Side-chain changes in a minibinder against a Methanosphaera PadR-domain protein

The starting design was a 74-residue, three-helix minibinder set against a Methanosphaera protein containing a PadR transcription regulator N-terminal domain.

Target sequence: MEEDDDNKSGLNYQDNSNFEKALLKGVRNVFLLWIISQKKIHGYGIISKLNESISSLSNKKVIHGSTVYPILHSLEKEGLIKSSMELNGKNEVKMYEITDEGIMMLNSLKQCIKSKPHNDYLISFMDDMMFNEKTFNLKGGDVG

Starting binder: METLVERQLKKLRELVKNFDPDNPEQFAIDADKLFRESRKELEEDENVTDEELLDFIIFSIIQKFLILKILFSQ

In silico complex, binder last:
Amino acid sequence: MEEDDDNKSGLNYQDNSNFEKALLKGVRNVFLLWIISQKKIHGYGIISKLNESISSLSNKKVIHGSTVYPILHSLEKEGLIKSSMELNGKNEVKMYEITDEGIMMLNSLKQCIKSKPHNDYLISFMDDMMFNEKTFNLKGGDVG
Amino acid sequence: METLVERQLKKLRELVKNFDPDNPEQFAIDADKLFRESRKELEEDENVTDEELLDFIIFSIIQKFLILKILFSQ
């Protein structure tokens, strides 16, 4: 039996952030999808909404389109949003709107969070993990 | 390399793991303190990236959701 693989394998204890990265990316995509679900919106509008979300920071931090537009492209490639060129006054702008598939994705996530399945083992797992408040100890499983 | 927000999210997970059901308000206090520390560090970091700013928005959403879920489940 051995305990020292962490030291020998080159695995850095601080490098176990793969879960955090995946969680942040997943919630980010849902949040952007939600923003676009509220109304048809141009790219600068989305960027403005994101910057409103950080306006409480006491300095000049700004999220730029160069980071946001690739994410929008990815969502469009997945079929969750679509873009079209529209005239805004005299200028052509790229507008984004949610697709039926994107709406179905949001509704499925909302229902998964809200629903309380009642008749199989996976449902019991989801009920325990999402709605049973016995434990928030990720290692212990139970909270009395 | 682990970013500030990734590190702070890991700390939030540890708070969840060590949650004391007999003292749920302590979780809300600790999670709020962690959020305020994260905000201060981001405000002071001259080299913060756009991606870290996006991550901070998402961290804020996750943290508030957890606090509300815990307090609302009383």
């Amino acid at each position: 039996m051995e305990e020292d693989d962490d030291n020998k394998s080159g695995l850095n204890y601080q490098d176990n952030s793969n879960f955090e990265k995946a969680l942040l990316k997943g919630v980010r995509n849902v949040f952007l999808l939600w923003i676009i679900s509220q109304k048809k919106i141009h790219g600068y509008g989305i960027i403005s909404k994101l910057n409103e979300s950080i306006s409480s920071l006491s300095n000049k931090k700004v999220i730029h389109g160069s980071t946001v537009y690739p994410i929008l492209h990815s969502l469009e490639k997945e079929g969750l949003i679509k873009s079209s060129m529209e005239l805004n006054g005299k200028n052509e702008v790229k507008m984004y709107e949610i697709t039926d598939e994107g709406i179905m994705m949001l509704n499925s996530l909302k229902q998964c969070i809200k629903s309380k399945p009642h008749n199989d083992y996976l449902i019991s797992f989801m009920d325990d993990m999402m709605f049973n408040e016995k434990t928030f100890n990720l290692k212990g499983g139970d909270v009395g | 390399m682990e970013t500030l927000v990734e590190r702070q999210l890991k700390k939030l997970r540890e708070l969840v793991k060590n949650f004391d059901p007999d003292n749920p308000e302590q979780f809300a206090i600790d999670a709020d303190k962690l959020f305020r520390e994260s905000r201060k560090e981001l405000e002071e970091d001259e080299n913060v990236t756009d991606e870290e700013l996006l991550d901070f928005i998402i961290f804020s959403i996750i943290q508030k959701f957890l606090i509300l879920k815990i307090l609302f489940s009383q």

All structures and binding effects came from computed models of the complex, not from measurements.

The binder's helix 3 laid Leu53, Leu54, Ile57, Ile58, Ile61 and Ile62 across a largely hydrophobic target surface, while its Asp50 hydrogen-bonded to target His64 and Thr67. Helix 1 rested on target Glu20 and Leu24, with binder Arg13 forming a salt bridge to that glutamate. Helix 2 met the target loop carrying Leu57 and Lys61. Each mutant of the binder was made from, and compared with, the best design so far, called the baseline.

1. Phe19→Arg and Leu66→Ala changed a loop residue and a helix 3 residue, neither in steady contact with the target. Predicted affinity matched the baseline, which was kept. The new side chains also stayed clear of the target, probably explaining the tolerance.

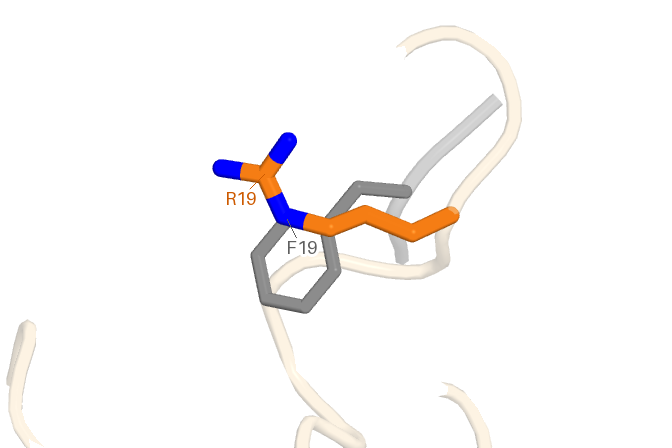
Phe19→Arg, with the old binder laid onto the new pose, the old side chain gray and the new orange; target residues, blue in close-ups, are too distant to appear here. In every panel, a dashed line is a polar contact in that particular model; the text counts only contacts that most of the models share.

2. Glu6→Asp shortened a helix 1 residue lying against target Glu20 and Lys21, and Asp50→Glu lengthened the partner of target His64 and Thr67. This pair was predicted to worsen binding greatly. Binder Glu50 kept the hydrogen bonds, but Asp6 sat near the like charge of target Glu20, the pose shifted, and helix 1 lost its packing against target Leu24 and Phe19. Repulsion and altered reach may both have contributed.

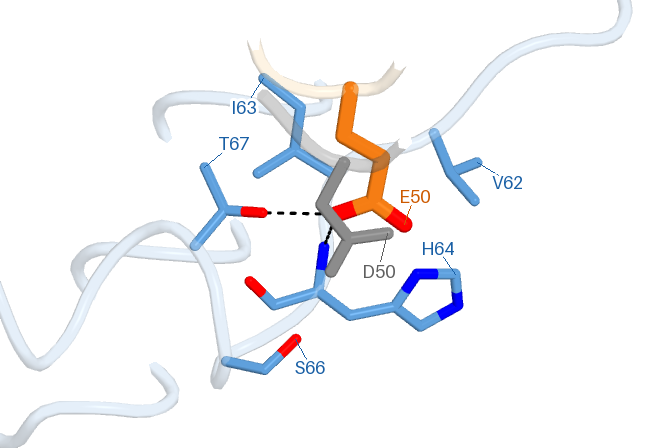
Asp50→Glu beside target Ile63, His64 and Thr67.

3. Phe19→Leu, away from the interface, came with Ile57→Arg and Ile62→Val. Binder Ile57 had nestled among target Phe31, Leu50, Ser53 and Ile54, and binder Ile62 against target Leu23 and Val27. The mutant lost much of its predicted affinity. The arginine hydrogen-bonded to target Ser53 and the Leu50 backbone, probably poor compensation for putting a charge in oily surroundings. The valine no longer reached target Leu23.

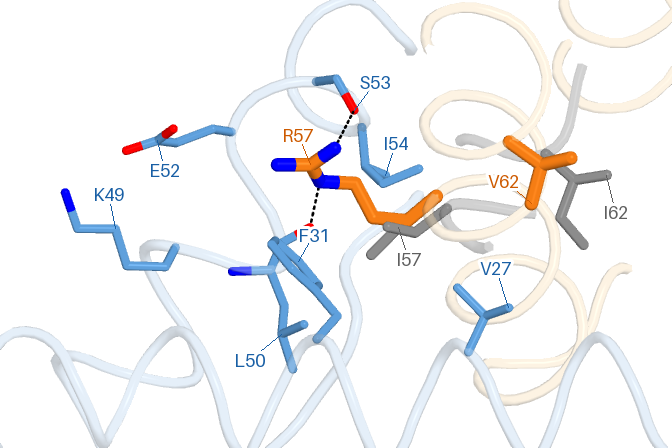
Ile57→Arg and Ile62→Val with target Val27, Phe31, Leu50, Ser53 and Ile54.

4. Phe19→Arg and Lys69→Arg, the latter late in helix 3, replaced residues with no lasting target contact. The computed result was a gain in binding, and this mutant became the baseline. Neither arginine engaged the target steadily, so the contacts did not explain the improvement.

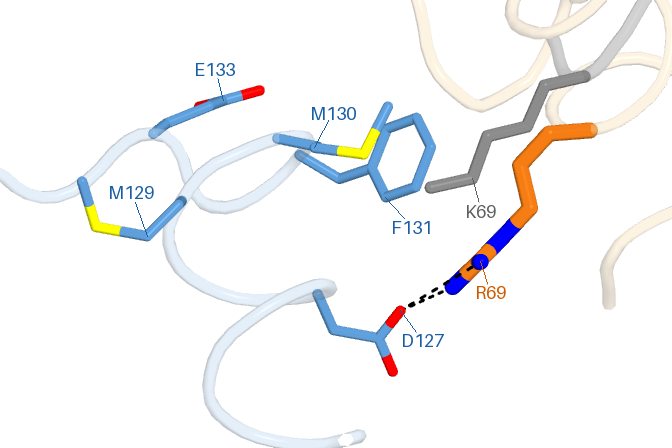
Lys69→Arg near target Asp127, Met130, Phe131 and Glu133.

5. Glu6→Val, Arg39→Ser and Ile58→Ser altered every helix. The glutamate had touched target Glu20 and Lys21, the arginine target Leu57, and the isoleucine target Leu24, Val27, Arg28 and Phe31. Together the mutations produced a gain in predicted binding and were carried into the baseline. Binder Val6 still touched target Glu20, while binder Ser58 hydrogen-bonded to the backbone of target Leu24 and Arg28. Binder Glu51 gained a salt bridge to target Arg28, and binder Lys10 a hydrogen bond to target Ser17. Less acid repulsion and a closer fit were plausible causes, though no mutation was tested alone.

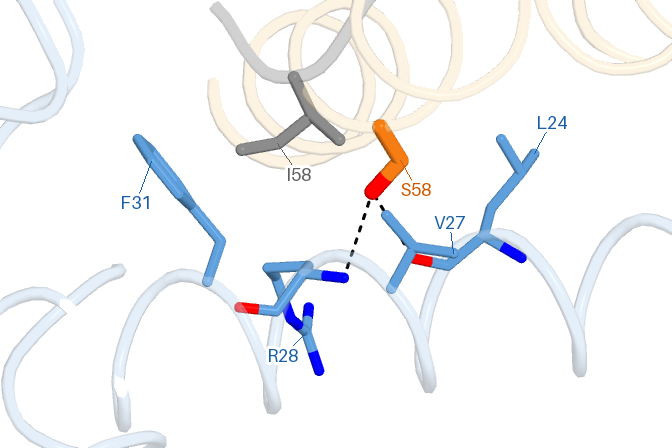
Ile58→Ser among target Leu24, Val27, Arg28 and Phe31.

6. Val48→Ile changed a loop residue that grazed target Lys61, while Phe65→Asp and Phe72→Val removed helix 3 rings lacking steady target partners. Predicted affinity went down sharply. The isoleucine packed against target Lys61 and the others stayed unengaged, so the contacts offered no explanation. Losing the rings may have unsettled the binder's own fold.

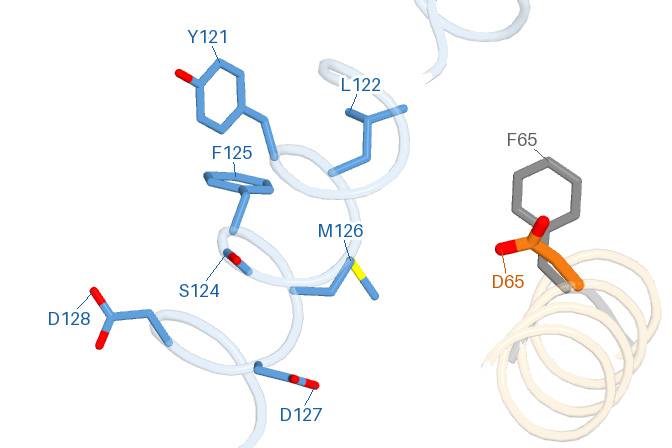
Phe65→Asp near target Tyr121, Phe125, Asp127 and Asp128.

7. Ser39→Leu, Asp50→Thr and Asp55→Trp replaced residues that had, respectively, brushed target Leu57, bonded to target His64 and Thr67, and leaned on target Leu24. Predicted affinity decreased greatly relative to the baseline. The binder could not be placed reliably, leaving its contacts unknown. Threonine may have failed to replace aspartate's hydrogen bonds, or tryptophan may have crowded the interface.

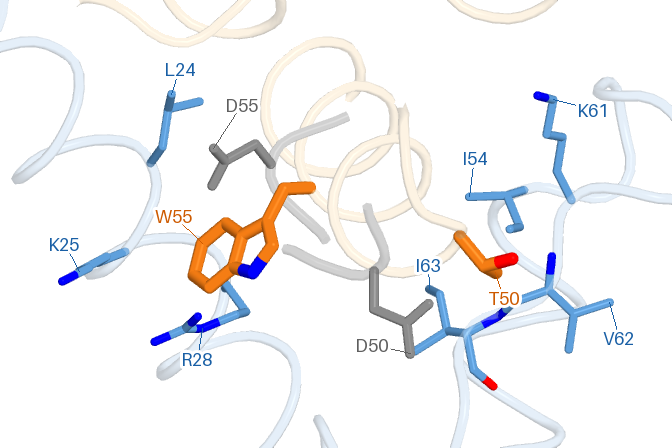
Asp50→Thr and Asp55→Trp, laid onto the earlier pose, with target Leu24, Arg28 and Ile63.

8. Leu42→Arg replaced a helix 2 residue that touched target Leu57 and made a backbone hydrogen bond to target Lys61. Glu46→Gln changed a loop residue that skimmed the same lysine. The pair was expected to weaken binding severely. The glutamine gained a backbone hydrogen bond to target Lys61, but the arginine held none of leucine's contacts, the likelier source of the loss.

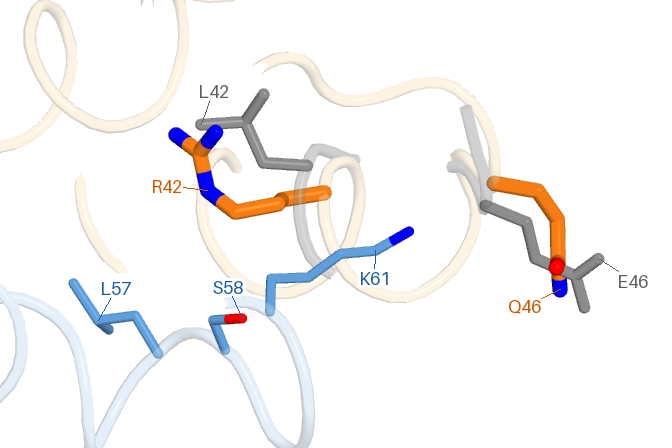
Leu42→Arg and Glu46→Gln beside target Leu57, Ser58 and Lys61.

9. Leu54→Ala, Ile61→Lys and Arg69→Tyr all lay in helix 3. The leucine had contacted target Arg28, Leu50 and Ile63, the isoleucine target Val27 and Phe31, and the arginine nothing consistently. The mutant lost heavily in modelled affinity. No dependable binding arrangement emerged, perhaps because the hydrophobic face was both hollowed out and given a charge.

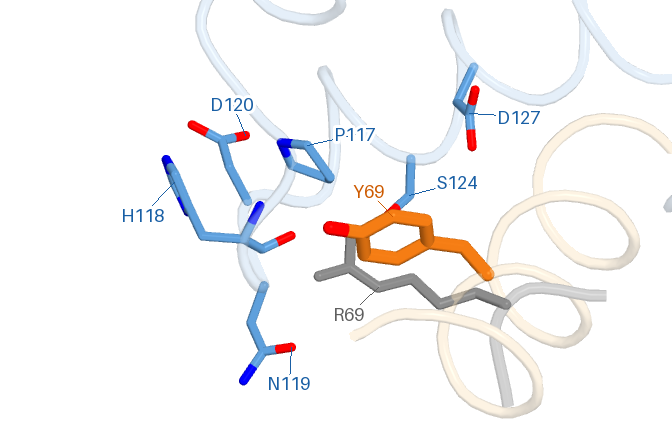
Arg69→Tyr, laid onto the earlier pose, near target His118, Asn119, Asp120 and Asp127.

10. Pro24→Lys and Ser39→Ala changed helix 2, where the proline had no regular target partner and the serine only brushed target Leu57. The prediction was essentially no change in binding, so the baseline stood. Lysine stayed unengaged and alanine kept the glancing contact, suggesting that the serine hydroxyl mattered little.

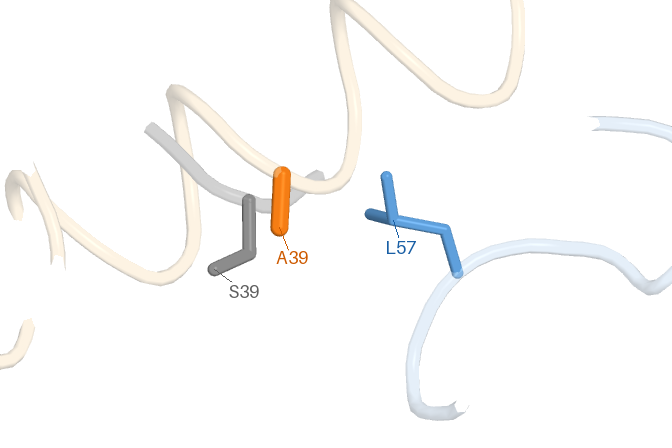
Ser39→Ala beside target Leu57.

11. Ser39→Trp, Leu54→Tyr and Asp55→Val replaced the serine near target Leu57, the leucine against target Arg28, Leu50 and Ile63, and the aspartate on target Leu24. Introduced into the baseline, they produced a large loss in predicted binding. The pose was too uncertain to interpret, although the aromatic rings may have needed more room than the interface offered.

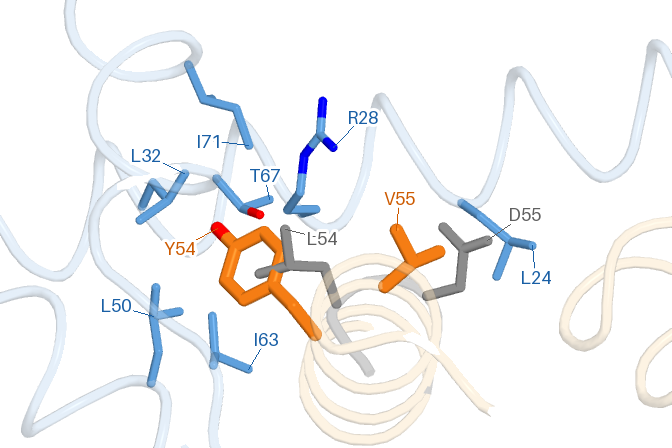
Leu54→Tyr and Asp55→Val, laid onto the earlier pose, with target Leu24, Arg28, Leu50 and Ile63.

12. Glu46→Gly and Phe59→Ala trimmed residues that lightly touched target Lys61 and Leu24, respectively, and Phe65→Val trimmed one without steady contact. Predicted affinity went down. The light contacts survived and the valine grazed target Ile123, but binder Arg13 lost its packing against target Phe19. Smaller side chains and a more flexible loop may have loosened the helical bundle.

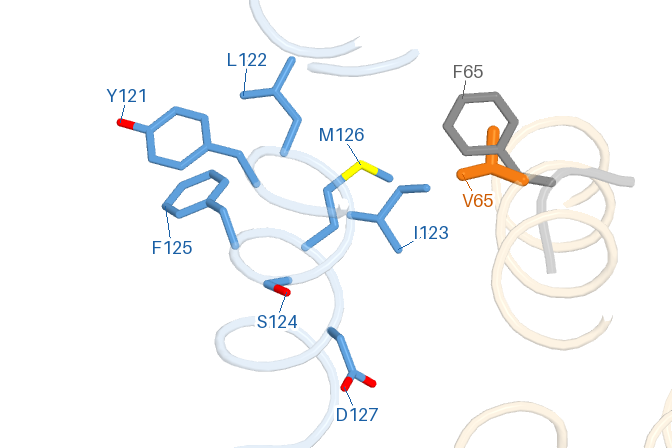
Phe65→Val near target Leu122, Ile123 and Met126.

13. Leu53→Tyr enlarged a residue seated against target Ile54, Lys61, Val62 and Ile63, while Phe65→Tyr and Arg69→Lys changed positions without stable contacts. Computed affinity decreased relative to the baseline. Binder Tyr53 reached target Leu57 but lost target Val62, which suggested a poorer fit. Undoing the earlier mutation at binder position 69 may also have counted.

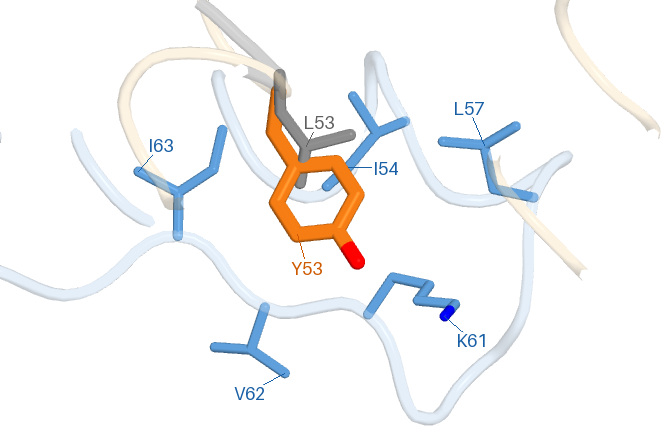
Leu53→Tyr among target Ile54, Leu57, Lys61, Val62 and Ile63.

14. Val6→Arg and Ile62→Tyr replaced the valine on target Glu20 and the isoleucine on target Leu23 and Val27. The pair made modelled binding much worse. Rather than pairing with that glutamate, the arginine lay against target Ser17, near the positive charge of target Lys21. The tyrosine traded isoleucine's partners for target Met130. Repulsion and lost packing were both plausible causes.

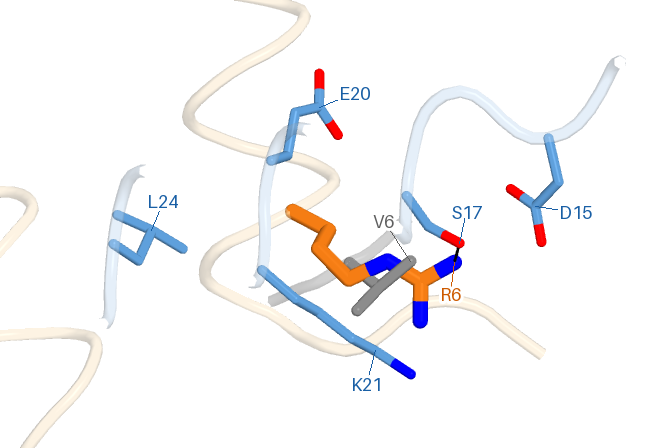
Val6→Arg with target Ser17, Glu20 and Lys21.

15. Glu51→Arg reversed the charge of the helix 3 residue paired with target Arg28, and Leu68→Ile changed one without steady contact. The mutant roughly kept its predicted affinity and was not adopted. The new arginine sat near target Arg28 but packed against target Thr67, and binder Glu43 gained hydrogen bonds to target Ser58 and Lys61. Either these contacts compensated, or the salt bridge had contributed little.

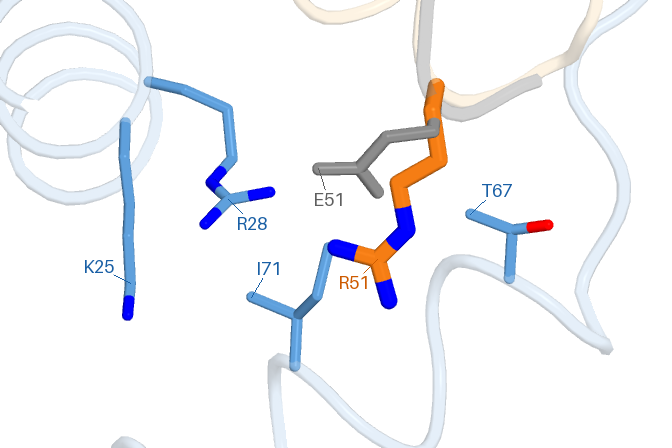
Glu51→Arg with target Lys25, Arg28, Thr67 and Ile71.

16. Ser39→Arg, Asp50→Glu and Arg69→Ala changed the serine bordering target Leu57, the aspartate bonded to target His64 and Thr67, and an unengaged arginine. The predicted result was a loss of binding. Binder Arg39 packed against target Leu57 and the glutamate preserved the hydrogen bonds, yet the pose shifted, as in mutant 2. Keeping those bonds with a longer side chain may have displaced the binder.

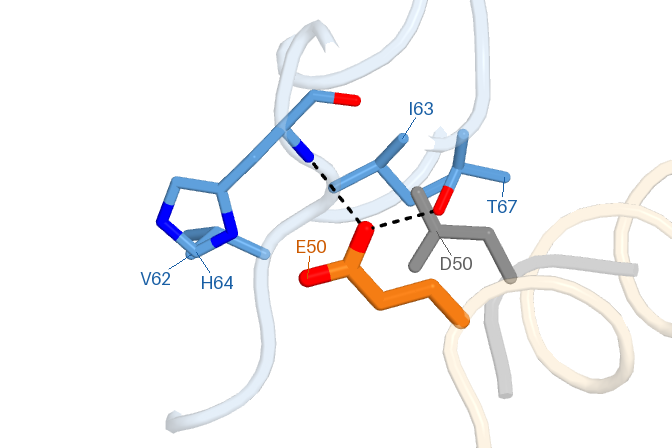
Asp50→Glu with target Val62, Ile63, His64 and Thr67.

17. Arg13→Gln replaced the residue that lay on target Phe19 and paired with target Glu20, while Leu42→Trp enlarged the one meeting target Leu57 and Lys61. Together they produced a steep loss in computed binding. Glutamine reached target Met130 and Phe131 but reduced the salt bridge to a hydrogen bond. Tryptophan touched target Lys61 but lost the backbone bond and the contact with target Leu57. Either change could have been responsible.

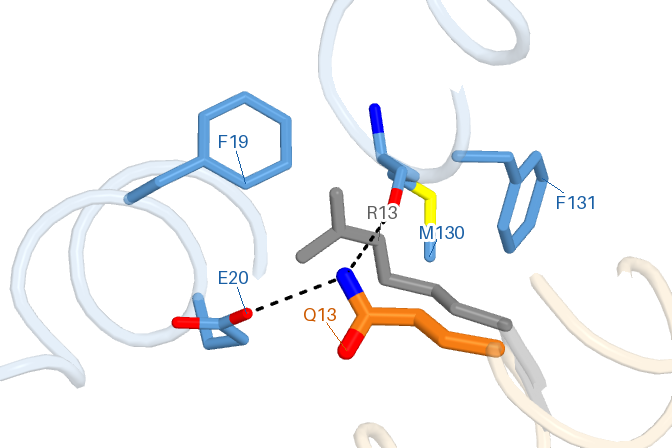
Arg13→Gln with target Phe19, Glu20, Met130 and Phe131.

18. Leu68→Lys and Phe72→Met changed residues near the end of helix 3 that had no persistent target contact. Predicted affinity stayed about the same, and the baseline was retained. Neither replacement engaged the target, so these positions were probably peripheral.

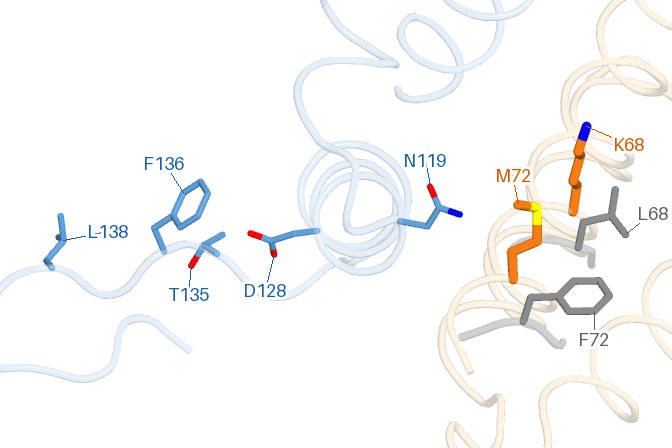
Leu68→Lys and Phe72→Met near target Asn119, Asp128 and Phe136.

The best design was mutant 5, carrying Glu6→Val, Phe19→Arg, Arg39→Ser, Ile58→Ser and Lys69→Arg. It was predicted to bind far better than the starting design, through a confidently modelled interface.

Final binder: METLVVRQLKKLRELVKNRDPDNPEQFAIDADKLFRESSKELEEDENVTDEELLDFISFSIIQKFLILRILFSQ

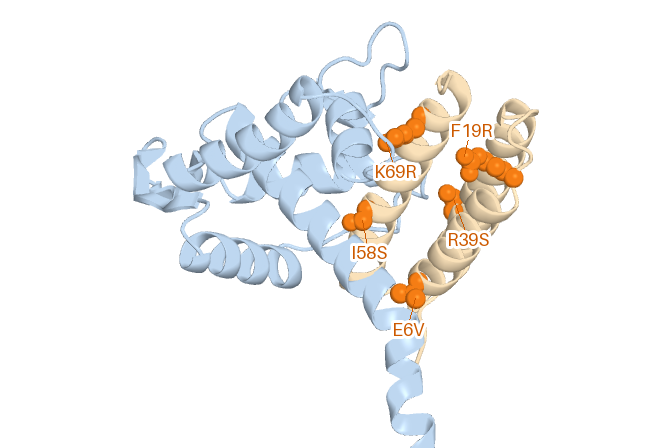
The whole final complex, with the target pale blue, the binder pale orange and side chains that differ from the start as orange spheres.

Overall, the predictions favored aliphatic side chains at binder positions 53, 54, 57, 61 and 62, covering target Leu23, Val27, Phe31, Leu50, Ile54 and Ile63. Within that face, binder position 58 accommodated a small serine that bonded to the target backbone. Around it, they favored binder Asp50 against target His64 and Thr67, binder Leu42 against target Leu57, and binder Arg13 against target Glu20. An uncharged valine suited binder position 6, close to the opposite charges of target Glu20 and Lys21.

The predictions disfavored charges or aromatic rings on the aliphatic face, a longer acid at binder position 50, and bulky replacements at 42. Every mutant that gave up binder Phe65 or Arg69 also had weaker predicted binding, although neither residue held a steady contact, whereas binder positions 24, 51 and 68 tolerated change. Because mutations always came in groups, each single-position preference remained an inference.